# Mutating a nanobody against a bacterial peroxiredoxin

The target was a protein from Betaproteobacteria annotated as a peroxiredoxin, or possibly one domain of it.

Target sequence: MTPARGGLALMVWSCGPGDAERAATPFVVAQAAAALDLEVEMLFTARSVHWLLAAQQGTKLGFGSEQLPVRDYLQACADAGVRILACSQALAARGLGRDALASQCAGLGGTVAFVERTQDPRWRALVF

Starting nanobody: EVQLVESGGGLVQAGGSLRLSCVASGIRKKIYWMAWYRQPPGNERDWVATILPRFPAYADSVKGRFTVSRDNAKNTLYLQMNSLEPEDTATYYCWDRVRGIWGQGTLVTVSS

Computed backbone of the complex, before any changes:
Amino acid sequence: MTPARGGLALMVWSCGPGDAERAATPFVVAQAAAALDLEVEMLFTARSVHWLLAAQQGTKLGFGSEQLPVRDYLQACADAGVRILACSQALAARGLGRDALASQCAGLGGTVAFVERTQDPRWRALVF
Amino acid sequence: EVQLVESGGGLVQAGGSLRLSCVASGIRKKIYWMAWYRQPPGNERDWVATILPRFPAYADSVKGRFTVSRDNAKNTLYLQMNSLEPEDTATYYCWDRVRGIWGQGTLVTVSS
Repeated sequence: MTPARGGLALMVWSCGPGDAERAATPFVVAQAAAALDLEVEMLFTARSVHWLLAAQQGTKLGFGSEQLPVRDYLQACADAGVRILACSQALAARGLGRDALASQCAGLGGTVAFVERTQDPRWRALVF
Repeated sequence: EVQLVESGGGLVQAGGSLRLSCVASGIRKKIYWMAWYRQPPGNERDWVATILPRFPAYADSVKGRFTVSRDNAKNTLYLQMNSLEPEDTATYYCWDRVRGIWGQGTLVTVSS
């Protein structure tokens, strides 16, 4: 559908440090949505903001024996046009600001913006 | 609509080399995230290598011997396999992670 794009908003909150195997799924879903020409936003909040930190770019996640650094997941999503957002409150709770974020992160976001997506009939929302 | 077709498999003696190809048809966008897996006879399909935006990644058992690469103009993923061992005997599949599709596979047999 070329004249109007639908959207998919992903909130990622449950995949914190130490759960690297599960953290890959929201990235794969985001990439699939982008391949279907959906507008895609990902909001990482709570402990999941860990995956957006520049210091964590080498940390592995994946499926089975295929374990890849998170930077590759981030880059693949960014290259596909996915907007990757870090919850400002989650960063502040960890004593961090925007300068701690990986370069693939498009910026800061928050829960109000996510809720607005859930109220827009052109968008669907998924929580991970 | 999107299809992946592997080729280049065959019989090779231990220590030899082969280059596998995976041609992606029906794809109008660049190759994003594709991988090679292999299935030894009587065993599960297991990861070999992934082409990545920045650096390729390899299973420990093939590091230094196998090289994954791509030619975006031809929509083709390659696997260069050197110093082949009998344990590398398997059907090799390419995998498009984003679209969730597998190729048909190409058989590699490494004789001792």

The site on the target was built mainly from two helical stretches, one bearing Val28, Gln31, Ala32, Ala34 and Ala35, the other Asp72, Tyr73, Gln75, Ala76, Asp79 and Ala80. Strands supplied Phe63, Glu66, Gln67 and Leu68, and loops supplied Asp37 and Ser65.

All structures and outcomes here were computed predictions, not experimental measurements. Numbering runs sequentially along each chain and follows no antibody scheme.

## Round 1: W33H

With W33H on the binder, predicted affinity rose sharply relative to the starting design. Trp33, in CDR1, had lain against the target's Gln31, Tyr73 and Ala76. The smaller histidine kept the Tyr73 contact and formed a hydrogen bond to the target's Glu66, so a polar partner for that carboxylate may have been worth more than the indole's bulk.

Elsewhere, the binder's Thr50, Phe55 and Arg97 gained packing against the target's Glu66, Gln75 and Phe63, respectively. Binder Asp46 lost its hydrogen bond to target Ser65, and binder Pro53 eased away from target Ala76. W33H was carried forward.

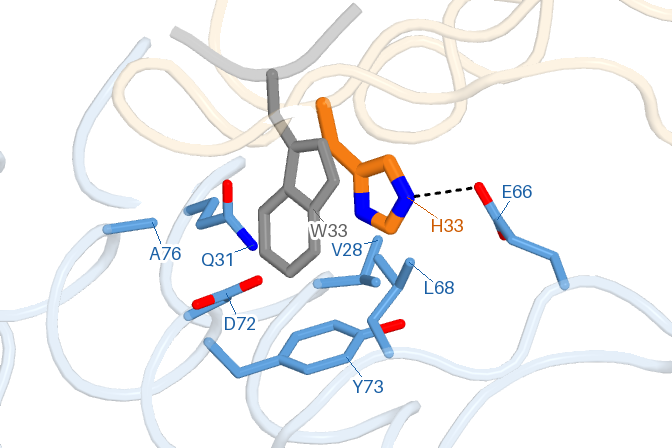
W33H, with the old side chain gray, the new one orange and target residues, including Gln31, Glu66, Tyr73 and Ala76, blue. These views use one predicted model apiece and draw its polar contacts as dashes; the text goes by what most predictions agree on, which may be fewer bonds.

## Round 2: F55G

Introducing F55G greatly lowered predicted affinity compared with the best design so far. Phe55, in CDR2, had rested against the target's Asp72 and Gln75, and the glycine variant could not be placed reliably on the target. Losing the ring or loosening the backbone could have been responsible, at least in the loop as it then stood. The mutation was dropped.

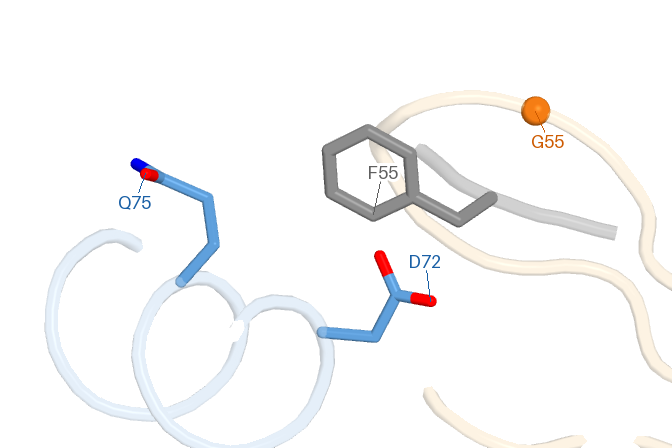
F55G beside the target's Asp72 and Gln75.

## Round 3: K29R

K29R was expected to leave binding about as it was. Lys29, in CDR1, had formed a salt bridge with the target's Asp37 in the starting design, but had no stable partner in the best design so far. Arginine found none either, although binder Pro53 regained its packing against target Ala76. This exchange of one positive side chain for another was not kept.

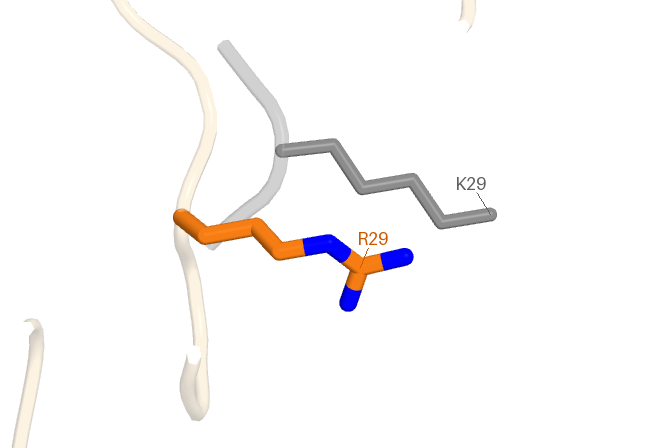
K29R, with no target residue near enough to draw.

## Round 4: T50I

The predicted outcome of T50I was a large loss of binding. Thr50, in CDR2, had hydrogen-bonded to the target's Glu66 while fitting against both Glu66 and Leu68. Isoleucine retains the branched shape but replaces the hydroxyl with a larger hydrocarbon group, and no convincing complex emerged. The missing hydrogen bond, perhaps together with crowding, was the likely cause. Thr50 stayed.

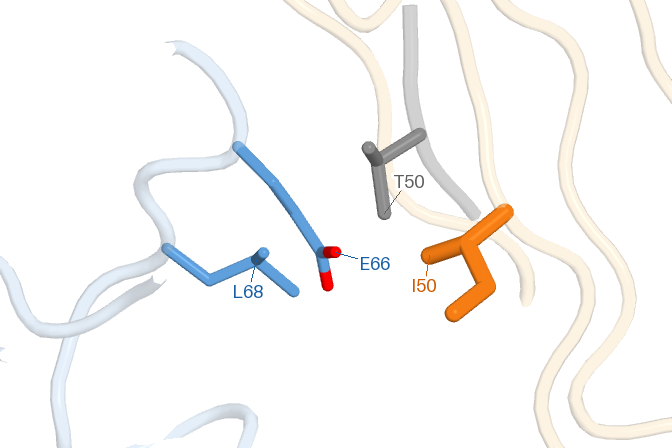
T50I beside the target's Glu66 and Leu68.

## Round 5: P53G

The P53G variant was predicted to be beneficial. Both proline and glycine at this CDR2 position only grazed the target's Ala76, so the differences lay elsewhere. Binder His33 switched its hydrogen bond from target Glu66 to Gln31, and the framework's Trp47 reached target Leu68. Meanwhile, binder Arg54 lost its contact with target Gln75, and binder Lys30 approached the similarly charged Arg5 of the target.

These mixed changes offered no clear explanation, though removing proline's constraint may have let the loop settle better. P53G was carried forward with W33H.

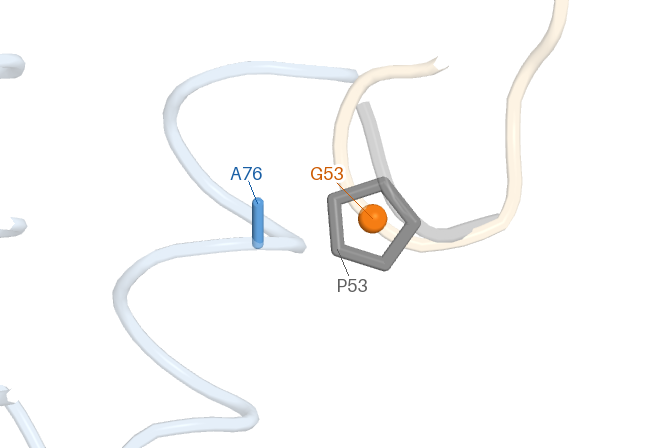
P53G beside the target's Ala76.

## Round 6: P56T

With P56T, computed affinity roughly matched that of the best design so far. Neither residue at this CDR2 position held a lasting contact with the target. The binder's Ala57 gained packing against target Leu68 as its Trp47 lost it, and binder Lys30 moved away from target Arg5. These shifts apparently amounted to little, and Pro56 was retained.

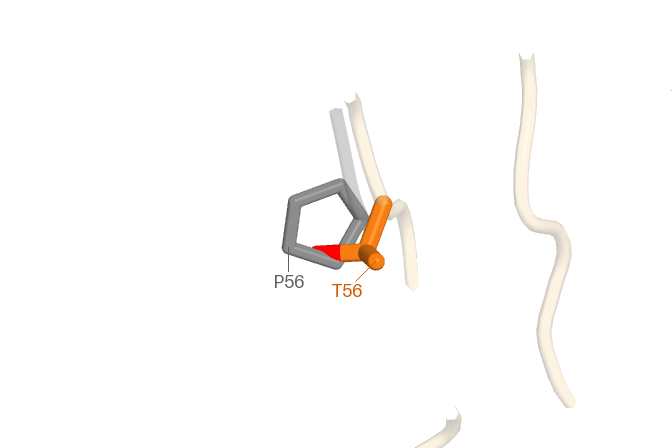
P56T, with no target residue close enough to appear.

## Round 7: K30S and V98L

Introducing K30S and V98L together kept predicted affinity about the same. In CDR1, Lys30 had made a salt bridge with the target's Asp37 while sitting near its Arg5, and serine removed both the attraction and the repulsion. In CDR3, Val98 had touched the target's Gln31 and Ala32, whereas leucine touched Val28 and Gln31. Binder Ala57 also settled against target Leu68.

The mutations may each have been neutral or may have offset one another. Neither was kept.

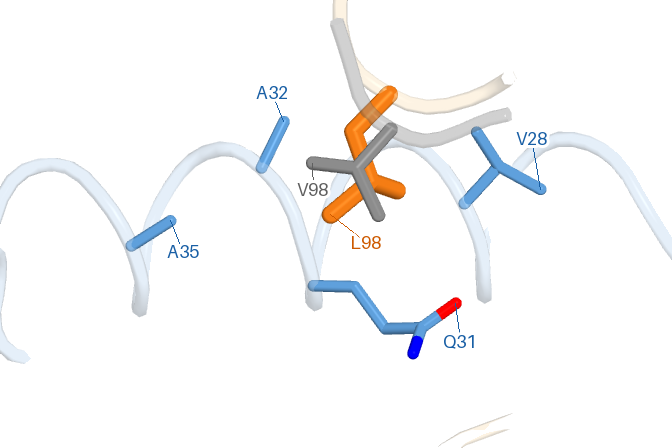
V98L among the target's Val28, Gln31, Ala32 and Ala35.

## Round 8: T50A and L52R

T50A with L52R was expected to weaken binding severely. No dependable bound arrangement was found for this CDR2 pair. Alanine could not supply Thr50's hydrogen bond to target Glu66, and arginine put a long, charged side chain where Leu52 had nestled among the target's Leu68, Asp72, Tyr73 and Ala76. Either change could have done the damage, and both were discarded.

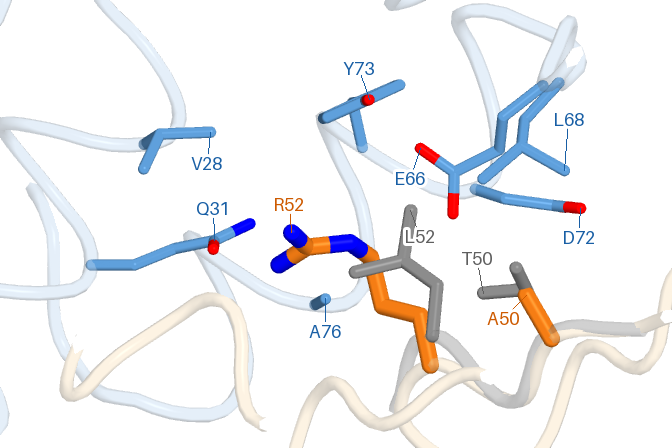
T50A and L52R laid onto the earlier design's pose, near the target's Glu66, Leu68, Asp72, Tyr73 and Ala76.

## Round 9: T50L

The modelled outcome of T50L was a loss of binding. Leucine preserved the contact with target Leu68 but gave up both the packing and the hydrogen bond to Glu66. The framework's Tyr37 bonded to that glutamate instead, and binder Lys29 picked up target Ala35 and a salt bridge to Asp37. Binder Trp47 left target Leu68, and binder Lys30 drew away from target Arg5.

The rearrangement apparently could not replace a small polar residue at position 50, and threonine was retained.

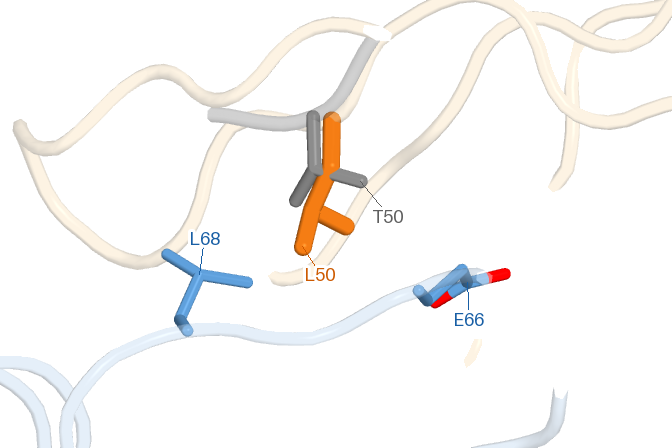
T50L next to the target's Glu66 and Leu68.

## Round 10: T50R

The T50R variant was predicted to be strongly detrimental. Arginine can pair with a glutamate such as the target's Glu66, yet this variant had no well-defined position on the target. The space threonine occupied against Glu66 and Leu68 was probably too tight for so long a side chain, whatever its charge. The mutation was dropped.

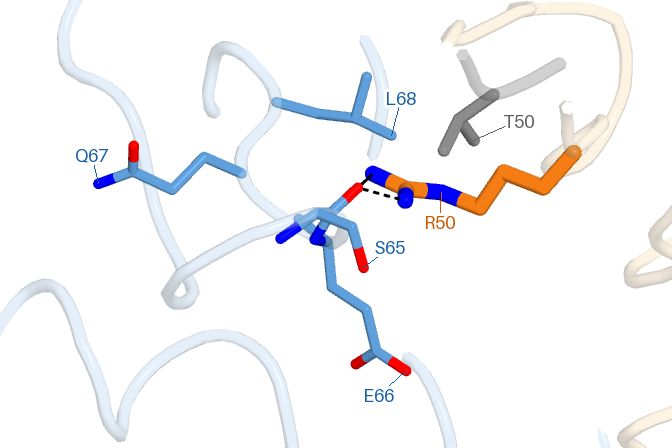
T50R with the target's Ser65, Glu66, Gln67 and Leu68.

## Round 11: L52G

With L52G, predicted affinity fell far below that of the best design so far. Glycine removed the side chain that spanned the target's strand residue Leu68 and its helical Asp72, Tyr73 and Ala76, and the complex could no longer be modelled with confidence. This suggested that Leu52 was a hydrophobic anchor, consistent with round 8. Leucine stayed.

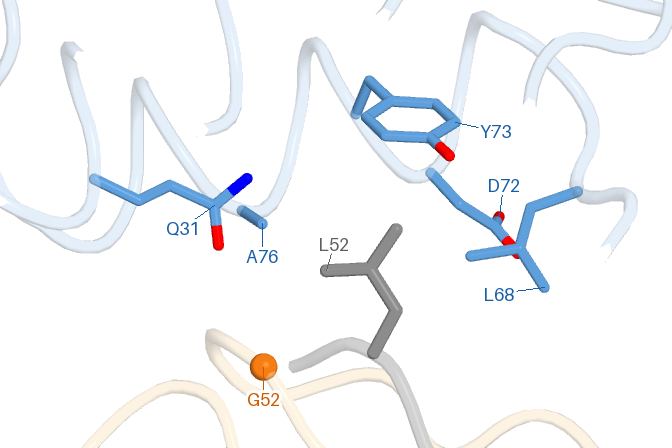
L52G among the target's Gln31, Leu68, Asp72, Tyr73 and Ala76.

## Round 12: F55G and A57G

Introducing F55G and A57G into CDR2 raised predicted affinity. Phe55's packing against the target's Asp72 and Gln75 dwindled to a glancing contact with Asp72, while position 57 only brushed target Leu68 before and after. Binder Tyr37 gained a hydrogen bond to target Glu66, binder Lys30 moved clear of target Arg5, and binder Trp47 came off target Leu68.

F55G alone had fared very badly in round 2, but here it had glycines at both 53 and 57 for company. A more flexible loop may have seated differently and made the ring dispensable, although no variant isolated A57G. Both mutations were carried forward.

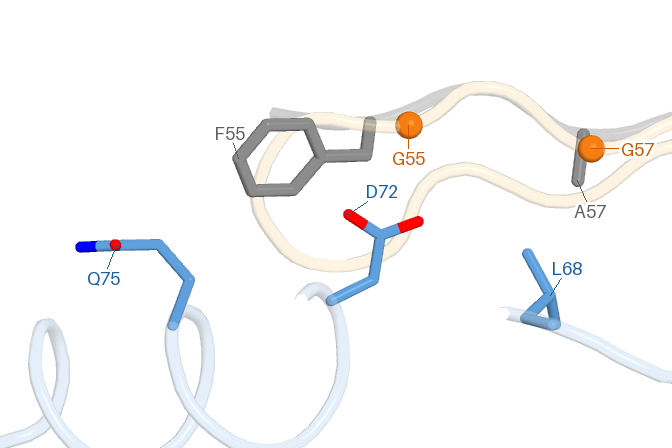
F55G and A57G near the target's Leu68, Asp72 and Gln75.

## Round 13: I31L

I31L was expected to leave binding essentially unchanged. Ile31, in CDR1, had covered the target's Gln31, Ala34, Ala35 and Ala80. Leucine made no persistent contact, but the binder's neighbouring Tyr32 moved onto target Gln31, Ala35 and Ala80, which plausibly compensated. Hydrogen bonds from binder His33 to target Gln31 and from binder Tyr37 to target Glu66 also disappeared. The mutation was not kept.

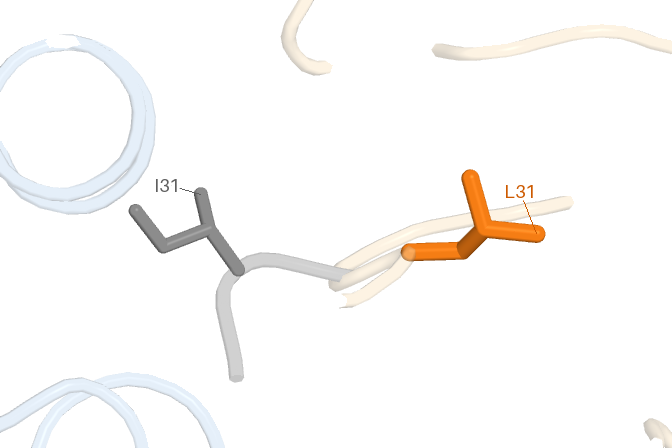
I31L, with the old binder laid onto the new pose and no target residue near enough to draw.

## Round 14: R28I

The predicted outcome of R28I was weaker engagement of the target. Arg28, in CDR1, had formed a salt bridge with target Asp37, and isoleucine found nothing to hold. Binder Ile31 also lost its packing against the target's Gln31, Ala34 and Ala35, suggesting that the charge pair helped hold CDR1 against that helix. Arg28 stayed.

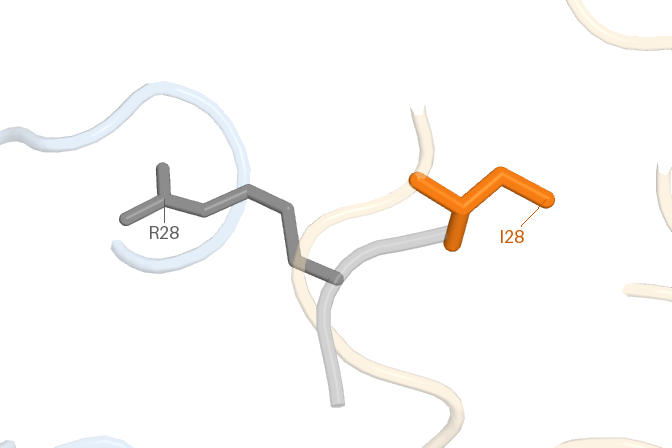
R28I, with the old binder laid onto the new pose and no target residue close enough to show.

## Round 15: R28I and K29R

The variant combining R28I and K29R was predicted to be detrimental. Arg28's salt bridge was lost again, and neither new side chain engaged the target steadily. Binder Lys30 paired with target Asp37 instead, but binder Ile31 still lost the target's Ala34 and Ala35. Where the salt bridge came from in the loop therefore seemed to matter. Neither mutation was kept.

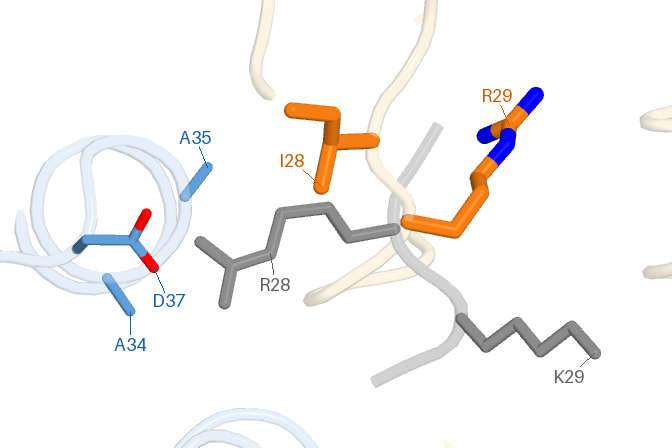
R28I and K29R with the target's Ala34, Ala35 and Asp37.

## Round 16: P56T

With P56T in the now glycine-rich CDR2, computed affinity was about level with the best design so far. Proline had made no stable contact, and threonine only skimmed the target's Leu68 and Asp72. Binder Lys30 gained a salt bridge to target Asp37 but also approached target Arg5, while binder Ile31 traded the target's Ala34 and Ala35 for Ala76. Gains and losses appeared to balance, and Pro56 remained.

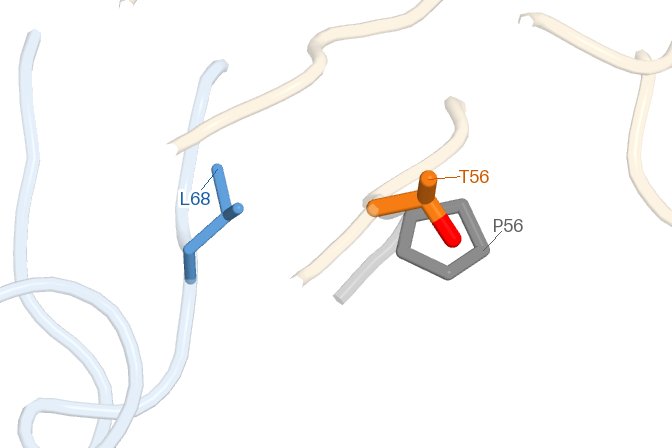
P56T beside the target's Leu68.

## The best design and what the target favors

The best design overall came from round 12 and carried W33H, P53G, F55G and A57G. It was predicted to bind far better than the starting nanobody, with a confidently modelled interface.

Its sequence: EVQLVESGGGLVQAGGSLRLSCVASGIRKKIYHMAWYRQPPGNERDWVATILGRGPGYADSVKGRFTVSRDNAKNTLYLQMNSLEPEDTATYYCWDRVRGIWGQGTLVTVSS

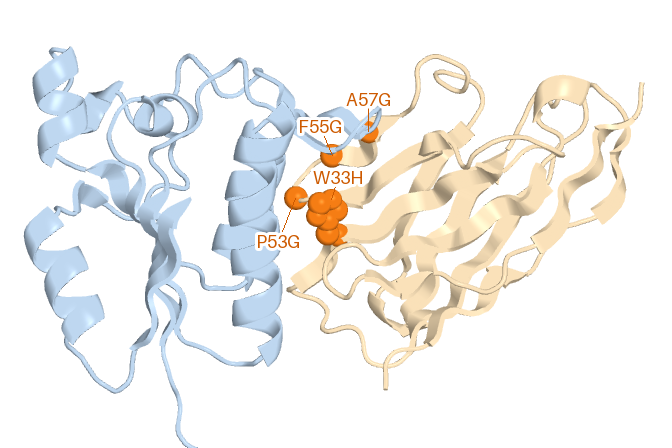
The whole final complex, with the target pale blue, the binder pale orange and side chains that differ from the start as orange spheres.

The predictions favored polar partners around the target's Glu66: hydrogen bonds from the binder's Thr50 and Tyr37, and a salt bridge from its Arg97. Position 50 did best with small, hydroxyl-bearing threonine. At position 33 they strongly preferred histidine to tryptophan, and it ended up against target Tyr73 and bonded to target Gln31.

They also favored a hydrophobic leucine at binder position 52, between target Leu68 and the adjacent helix, and arginine at position 28 to reach target Asp37. The target's alanine-rich patch accepted either Ile31 or Tyr32 of the binder. Binder Trp47 and Arg97 contributed contacts but were never mutated, and position 98 tolerated leucine for valine alongside K30S.

Glycine was favored at binder position 53, and then at 55 and 57 together. The predictions argued against F55G in the otherwise original CDR2, larger hydrophobic or charged residues at 50, stripping the side chain from 52, and replacing the charge at 28 with a hydrophobic group.